Client: The target is the molybdopterin synthase sulfur carrier subunit: MKVLYFAWLRQKIGMSEESIDLPAHVSDVAGLLDWLSDRGPEFADALTHRQVIRVAVNQEHVTFDAPIKAGDEIALFPPVTGG

The starting nanobody, numbered sequentially, is: QVQLQESGGGLVQAGGSLRLSCAASERTFSRYDMGWFRQGPGKEREFAAAISSSDGSTYYADSVKGRFTISRDNDKNTVYLQMNSLKPDDTAVYYCAAIRVIKERSGFMLLFDDYWGQGTQVTVSS

Here is the predicted structure of the unmutated complex.
Amino acid sequence: MKVLYFAWLRQKIGMSEESIDLPAHVSDVAGLLDWLSDRGPEFADALTHRQVIRVAVNQEHVTFDAPIKAGDEIALFPPVTGG
Amino acid sequence: QVQLQESGGGLVQAGGSLRLSCAASERTFSRYDMGWFRQGPGKEREFAAAISSSDGSTYYADSVKGRFTISRDNDKNTVYLQMNSLKPDDTAVYYCAAIRVIKERSGFMLLFDDYWGQGTQVTVSS
């Protein structure tokens, strides 16, 4: 799975993209964000306020309950046009 | 590293045509969508056209629809902007960019990663 970080998310996390092995228990975007938050203080800090984070799965803007699978591309970005 | 090189700008009379080219690495073409932006004198940079790397879908600003055509050649890792029926208002520096097109229910969003070319000047005389 590839995860892309944009704007202030990229700055706080310290990387623009990474490849991860999706844990077997993680099945949706919300679960992925929880898993990422547990990786360290920079992730926890960046992902604290979910209301200011948007997500795309395979270049489609989705909600946090959207399903995900190994091989998906996930983009995390702030609201770009008024939220 | 993402490297983008624009070419094909110049001086052209109104009603004329130009084709801009943007060469990029194979990695760029496999990882990013590609777009053209322009900045006219005293104006902010604005979107002109984009093409998706995944399905080849094309996206245009209303000001250029029907006159500009974006296309790609995967063998040459090059994106083209064919500009027809040029008007003096099309005078601008045209920039190639590596972007992400995010599909929405009623439109699209563009995400930027600060990968821009140096720009190529297009001047349309009356």

Consultant: Every structure and binding outcome here is a prediction, and nothing has been measured.

Client: The first trial is p.Arg31Lys/p.Leu111His/p.Asp114Tyr. In CDR1, Arg31 pairs with the target's Glu17, near its like-charged Lys2. In CDR3, Leu111 rests on target Phe6 and Phe77, and Asp114 grazes Arg10. What happens?

Consultant: It comes out far behind the starting design in the prediction, with no reliable pose. Polar histidine may suit those phenylalanines poorly, but the edits cannot be separated.

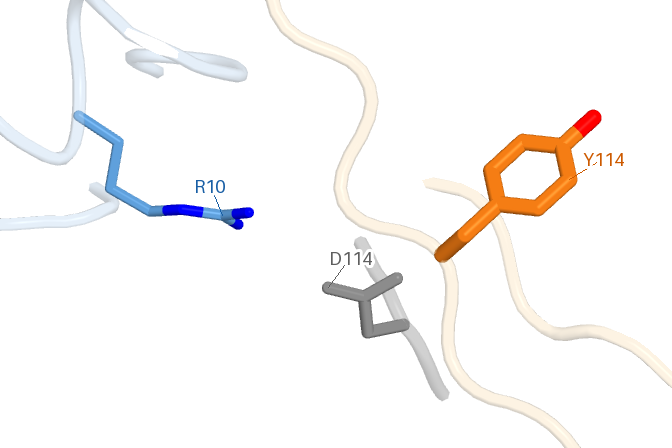
The p.Asp114Tyr edit near target Arg10, overlaid on the earlier pose, with the old side chain gray, the new orange and the target blue. In every panel, a dashed line is a polar contact in that particular model; only those that persist from model to model count as bonds in the text.

Client: What about p.Asp33Glu/p.Val101Ala/p.Lys103Arg? Asp33 in CDR1 and the Val101 backbone hydrogen-bond to target Gln59, while Lys103 pairs backbone to backbone with Gln59 and His61.

Consultant: This is predicted to impair binding, so the starting design remains the current lead. No dependable pose emerges to explain why, though alanine might support the loop less well than valine.

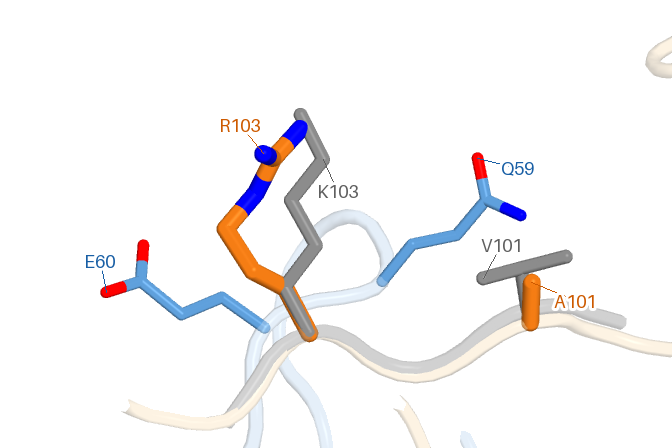
The p.Lys103Arg and p.Val101Ala edits beside target Gln59 and Glu60.

Client: And p.Arg100Tyr/p.Lys103Arg? Arg100, in CDR3, lies on target Leu4 and Phe6 and forms a salt bridge with Glu73, close to Lys2. Lys103 has that backbone pairing.

Consultant: The pair comes out far ahead in the prediction and becomes the current lead. Tyr100 covers target Leu4, Phe6, Gln59, Glu73 and Ala75, and hydrogen-bonds to Glu73. Arg103 keeps the pairing, leans on Gln59 and bonds to the Asn58 backbone. Tyrosine probably suits this partly hydrophobic patch and avoids repulsion from Lys2, though either edit could contribute.

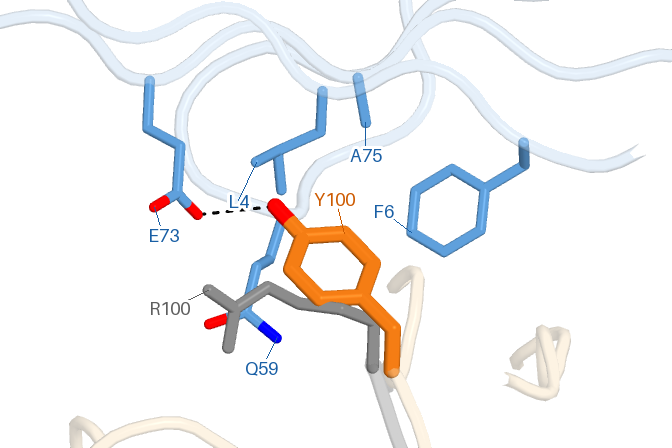
The p.Arg100Tyr edit among target Leu4, Phe6, Gln59, Glu73 and Ala75.

Client: How does p.Asp33Arg/p.Val101Asn fare? Both original residues hydrogen-bond to target Gln59, valine through its backbone.

Consultant: It is computed to be strongly unfavorable. The nanobody shifts, Arg33 finds no stable partner, and Tyr100 stops packing against target Glu73. Asn101 keeps the backbone bond, so the cause may be the lost Asp33 bond or a change in loop shape.

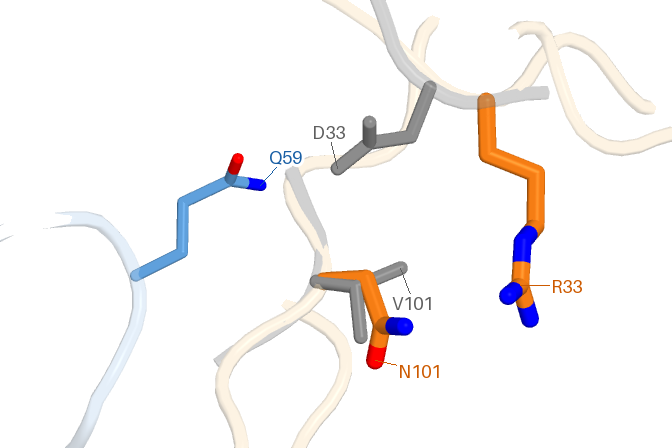
The p.Val101Asn and p.Asp33Arg edits near target Gln59.

Client: Take p.Val101Ile/p.Leu111Val, where Val101 bonds through its backbone to target Gln59 and Leu111 sits on Phe6 and Phe77.

Consultant: Predicted binding is essentially unchanged, and the current lead stays. Both replacements keep those contacts, and the binder's Asp113 adds a bond to the target's Ala7 backbone. Modest aliphatic swaps seem tolerated here.

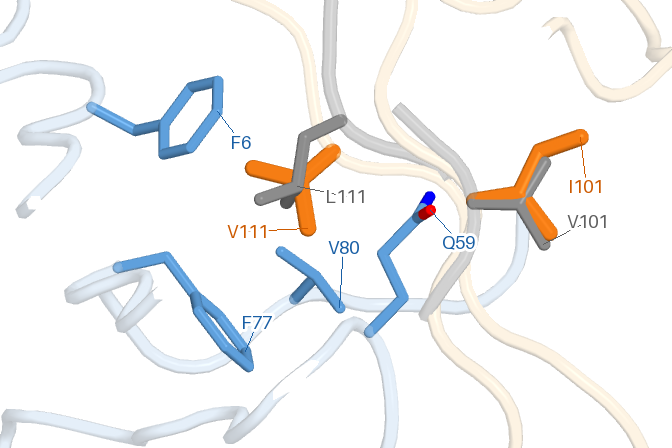
The p.Leu111Val and p.Val101Ile edits with target Phe6, Gln59, Phe77 and Val80.

Client: Next is p.Ser53Arg/p.Val101Ile/p.Ile102Val. Ser53, in CDR2, has no lasting contact, Val101 has its bond to target Gln59, and Ile102 nestles against Ala56, His61 and Phe77.

Consultant: These edits are predicted to improve binding, and all enter the current lead. Arg53 hydrogen-bonds to target Gln59 and forms a salt bridge with Glu73, while Ile101 and Val102 preserve the earlier contacts. Arginine's reach and charge are the likeliest explanation, although it is not tested alone.

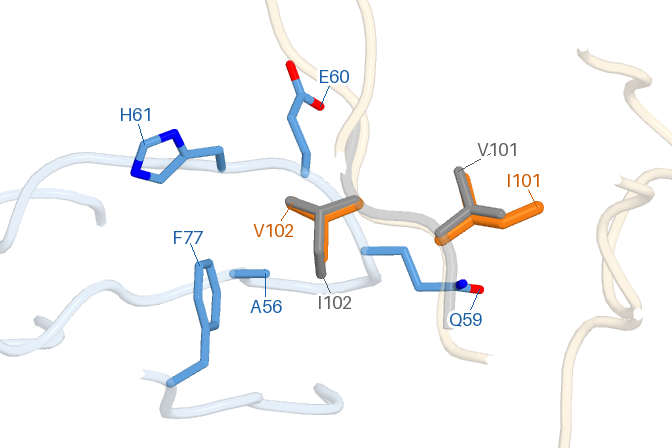
The p.Ile102Val and p.Val101Ile edits by target Ala56, Gln59, Glu60, His61 and Phe77.

Client: What of p.Met109Leu/p.Leu110Tyr in CDR3? Met109 touches target His61, Phe77 and Val80, whereas Leu110 has no consistent partner.

Consultant: The prediction puts it about level with the current lead, which stands. Leu109 retains only target Phe77, but Tyr110 reaches Gly83 and the binder's Glu104 settles against His61. The gains and losses may cancel.

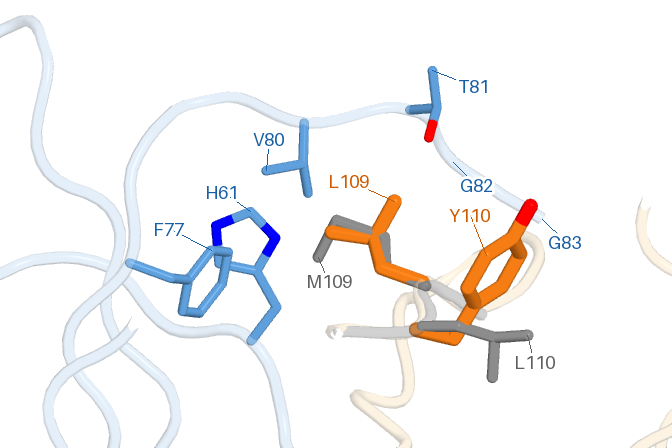
The p.Met109Leu and p.Leu110Tyr edits near target His61, Phe77 and Val80 through Gly83.

Client: Consider p.Ser52Trp/p.Leu111Tyr/p.Asp113Glu. Ser52 in CDR2 makes no regular contact, Leu111 lies on target Phe6 and Phe77, and Asp113 forms a salt bridge with Arg10.

Consultant: That combination comes out behind in the prediction. Trp52 only brushes target Gln59. Tyr111 keeps both phenylalanines, adds Val80 and bonds to the Pro78 backbone, but Glu113 loses Arg10. The broken salt bridge or the extra bulk may outweigh the additions.

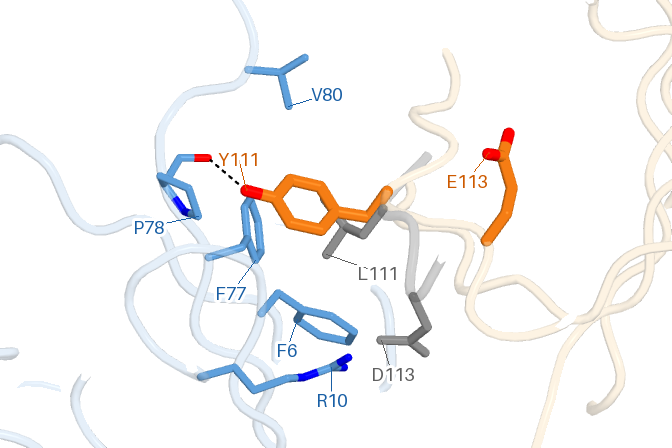
The p.Leu111Tyr and p.Asp113Glu edits with target Phe6, Arg10, Phe77, Pro78 and Val80.

Client: How about p.Glu104Tyr/p.Asp113Phe? In CDR3, Glu104 hydrogen-bonds to target His61, and Asp113 pairs with Arg10.

Consultant: The change is computed to be favorable, giving a new current lead. Tyr104 packs against target His61, which Met109 leaves, and Phe113 covers Leu4 and Phe6. Target Arg10 now takes a salt bridge from Asp114 and a backbone bond from Phe112. The binder probably gains by burying more hydrophobic surface while still satisfying that charge.

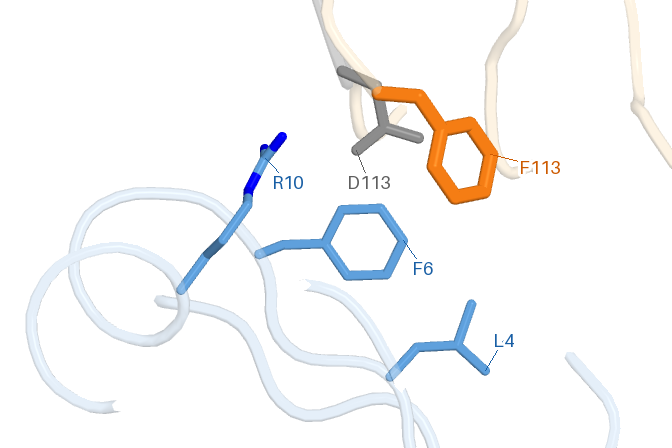
The p.Asp113Phe edit beside target Leu4, Phe6 and Arg10.

Client: Then there is p.Ile101Asn/p.Tyr104Phe. The Ile101 backbone bonds to target Gln59, and Tyr104 rests on His61.

Consultant: Here the edits are predicted to impair binding severely. Both contacts survive, yet the pose moves, and Asp33 loses target Gln59, Arg53 loses Glu73 and Met109 loses Phe77. Both trials with Asn101 shift the nanobody, suggesting that a branched hydrophobic residue there helps shape the loop.

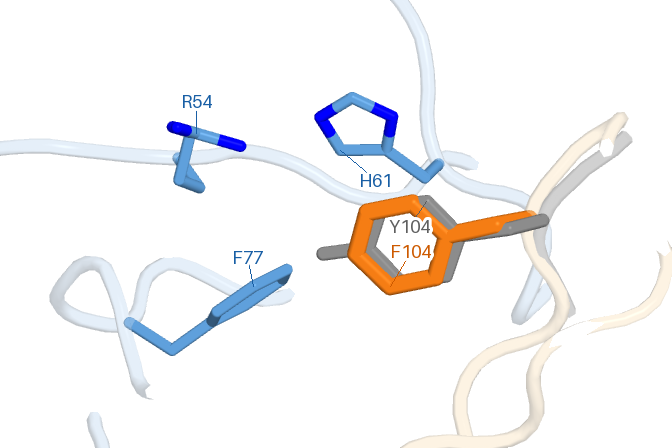
The p.Tyr104Phe edit near target Arg54, His61 and Phe77.

Client: What follows from p.Arg53Thr/p.Leu111Phe/p.Phe112Gln? Arg53 engages target Gln59 and Glu73, Leu111 contacts Phe6 and Phe77, and the Phe112 backbone bonds to Arg10.

Consultant: In the prediction it comes out well behind the current lead. Thr53 has no stable contact, and Gln112 merely skims target Phe6. Phe111 adds Val80 to its packing, which apparently cannot offset the lost polar links.

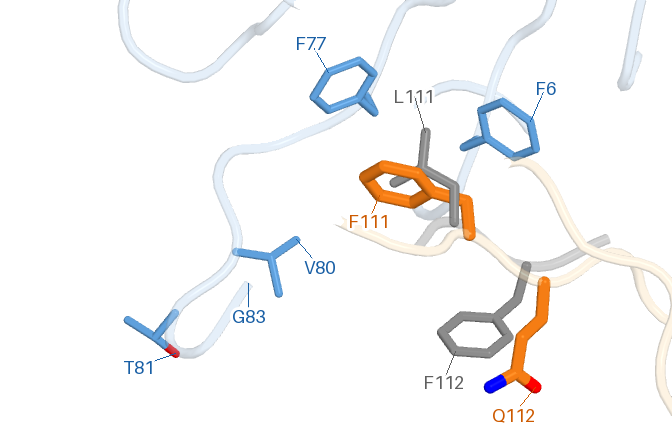
The p.Leu111Phe and p.Phe112Gln edits with target Phe6, Phe77, Val80, Thr81 and Gly83.

Client: And p.Tyr100Ser/p.Val102Thr/p.Leu111Trp? Tyr100 spans the target patch from Leu4 and Phe6 to Glu73, Val102 meets Ala56, His61 and Phe77, and Leu111 meets Phe6 and Phe77.

Consultant: This set is computed to be highly unfavorable, and its pose is too uncertain to read. Removing a ring, adding polarity and adding bulk could each disrupt the hydrophobic center of the interface.

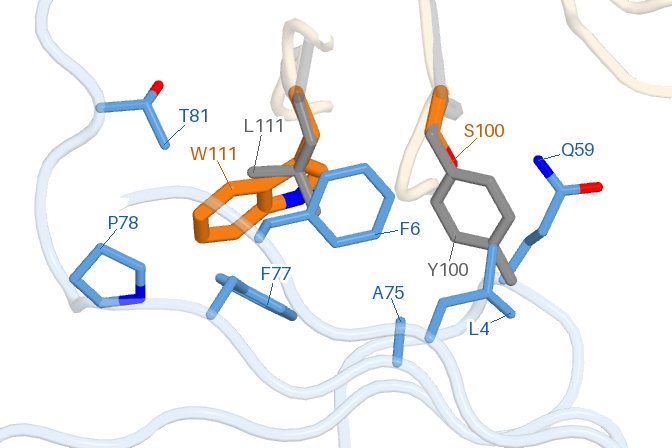
The p.Tyr100Ser and p.Leu111Trp edits overlaid on the earlier pose, with target Leu4, Phe6, Gln59, Ala75, Phe77, Pro78 and Thr81.

Client: What about p.Tyr100Ile/p.Leu110Ser/p.Phe112Ser? Tyr100 covers that patch and bonds to target Glu73, Leu110 has no steady partner, and Phe112 holds Arg10 through its backbone.

Consultant: It is predicted to impair binding. Ile100 touches only target Phe6, Ser110 stays unengaged, and Ser112 just grazes Phe6 and Arg10, although the binder's Tyr32 gains a bond to Glu17. Isoleucine lacks tyrosine's breadth and hydroxyl, which plausibly explains part of the loss.

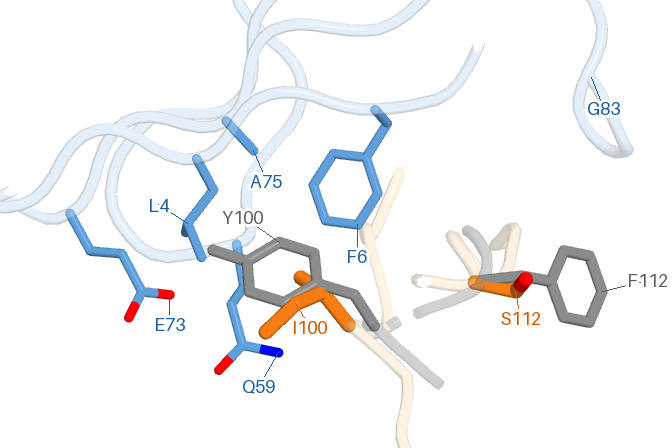
The p.Tyr100Ile and p.Phe112Ser edits with target Leu4, Phe6, Gln59, Glu73, Ala75 and Gly83.

Client: Suppose the edits are p.Tyr100Lys/p.Phe112Leu, again replacing the ring bonded to target Glu73 and the residue whose backbone meets Arg10.

Consultant: The variant comes out far behind in the prediction, without a trustworthy pose. Lysine could in principle pair with target Glu73, but like the original arginine, it may fit poorly on hydrophobic surface near Lys2. Leu112 could share the blame.

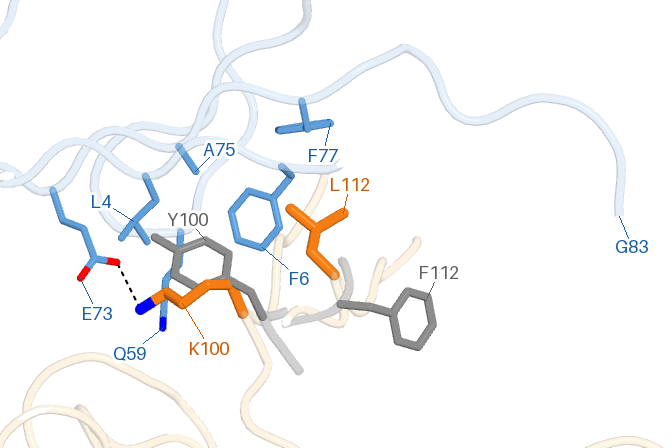
The p.Tyr100Lys and p.Phe112Leu edits with target Leu4, Phe6, Gln59, Glu73, Ala75, Phe77 and Gly83.

Client: How does p.Arg53Val/p.Leu111Phe/p.Phe113Trp do? Arg53 links to target Gln59 and Glu73, Leu111 lies on Phe6 and Phe77, and Phe113 on Leu4 and Phe6.

Consultant: The computed effect is very unfavorable. The binder repositions, and none of the new residues keeps a stable contact. Phe112 leaves target Arg10 for Phe6 and Phe77. Larger rings may crowd this surface, while valine cannot replace the salt bridge.

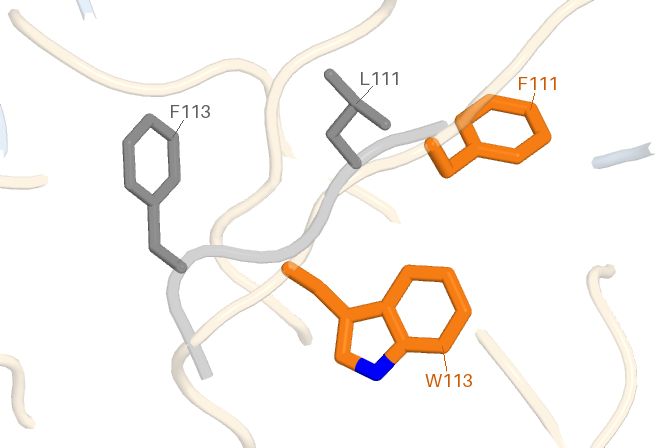
The p.Phe113Trp and p.Leu111Phe edits, with the old binder overlaid on the new pose and no target residue near enough to draw.

Client: What does p.Tyr100Phe/p.Val102Ile do? Tyr100 packs around target Phe6 and bonds to Glu73, and Val102 fits against Ala56, His61 and Phe77.

Consultant: It comes out behind the current lead in the prediction. Both residues keep their packing partners, but Phe100 cannot hydrogen-bond to target Glu73. That suggests the hydroxyl matters, though the larger Ile102 may also cost something.

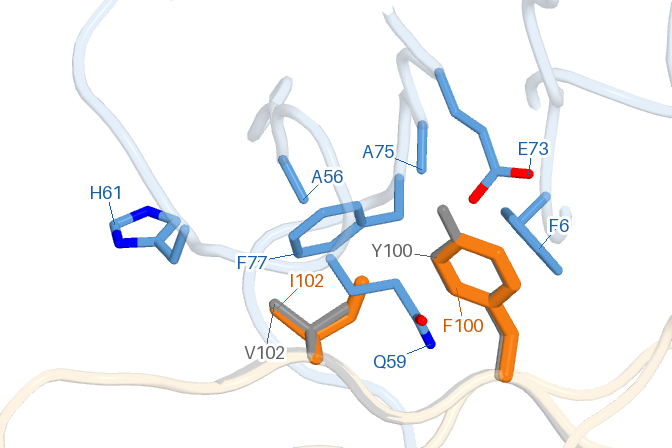
The p.Tyr100Phe and p.Val102Ile edits among target Phe6, Ala56, Gln59, His61, Glu73, Ala75 and Phe77.

Client: And p.Val102Thr/p.Leu111Phe? Val102 contacts target Ala56, His61 and Phe77, and Leu111 contacts Phe6 and Phe77.

Consultant: These are predicted to impair binding sharply. Thr102 loses target Ala56, and although Phe111 adds Thr81, Met109 comes off Phe77. A hydroxyl in a hydrophobic niche and a ring crowding its neighbor are both plausible causes.

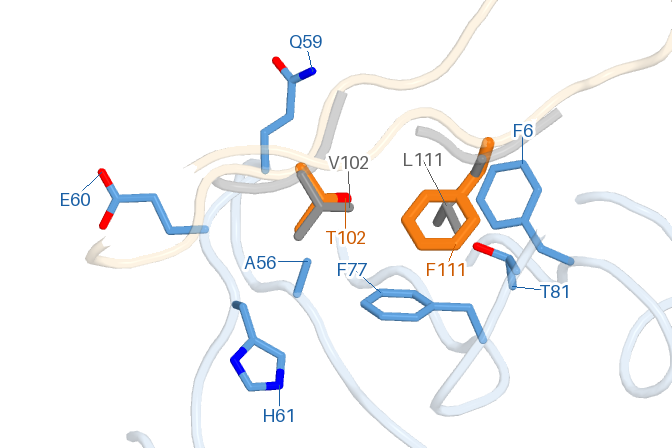
The p.Val102Thr and p.Leu111Phe edits with target Phe6, Ala56, Gln59, Glu60, His61, Phe77 and Thr81.

Client: Which design is best overall?

Consultant: The current lead, carrying p.Ser53Arg/p.Arg100Tyr/p.Val101Ile/p.Ile102Val/p.Lys103Arg/p.Glu104Tyr/p.Asp113Phe, comes out far ahead of the start in the prediction, with a confidently modelled interface. Its sequence is: QVQLQESGGGLVQAGGSLRLSCAASERTFSRYDMGWFRQGPGKEREFAAAISRSDGSTYYADSVKGRFTISRDNDKNTVYLQMNSLKPDDTAVYYCAAIYIVRYRSGFMLLFFDYWGQGTQVTVSS

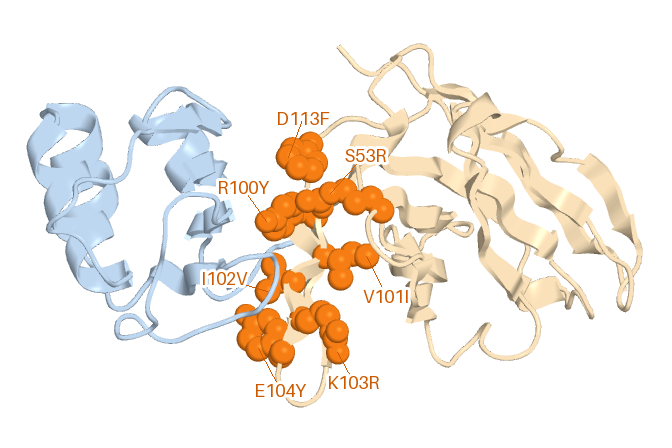
The final complex, with the target pale blue, the binder pale orange and side chains that differ from the start as orange spheres.

Client: So what does this target want from a binder?

Consultant: The predictions favor hydrophobic cover, from CDR3, over the target's Leu4, Phe6, Ala56 and Phe77. That means tyrosine at 100, with its hydroxyl reaching Glu73, valine at 102, methionine or leucine at 109, leucine or valine at 111, and phenylalanine at 113.

Around that center, they favor Arg53 pairing with target Glu73, Asp33 bonding to Gln59, and Tyr104 against His61. The backbones of Ile101 and Arg103 hold the target's Gln59–His61 loop, while Asp114 and the Phe112 backbone satisfy Arg10.

They argue against replacing Tyr100 or Phe112, shortening Arg53, putting polar residues at 101 or 102, and placing rings at 111, even rings that add contacts. Since the edits always come in combination, each single preference remains an inference.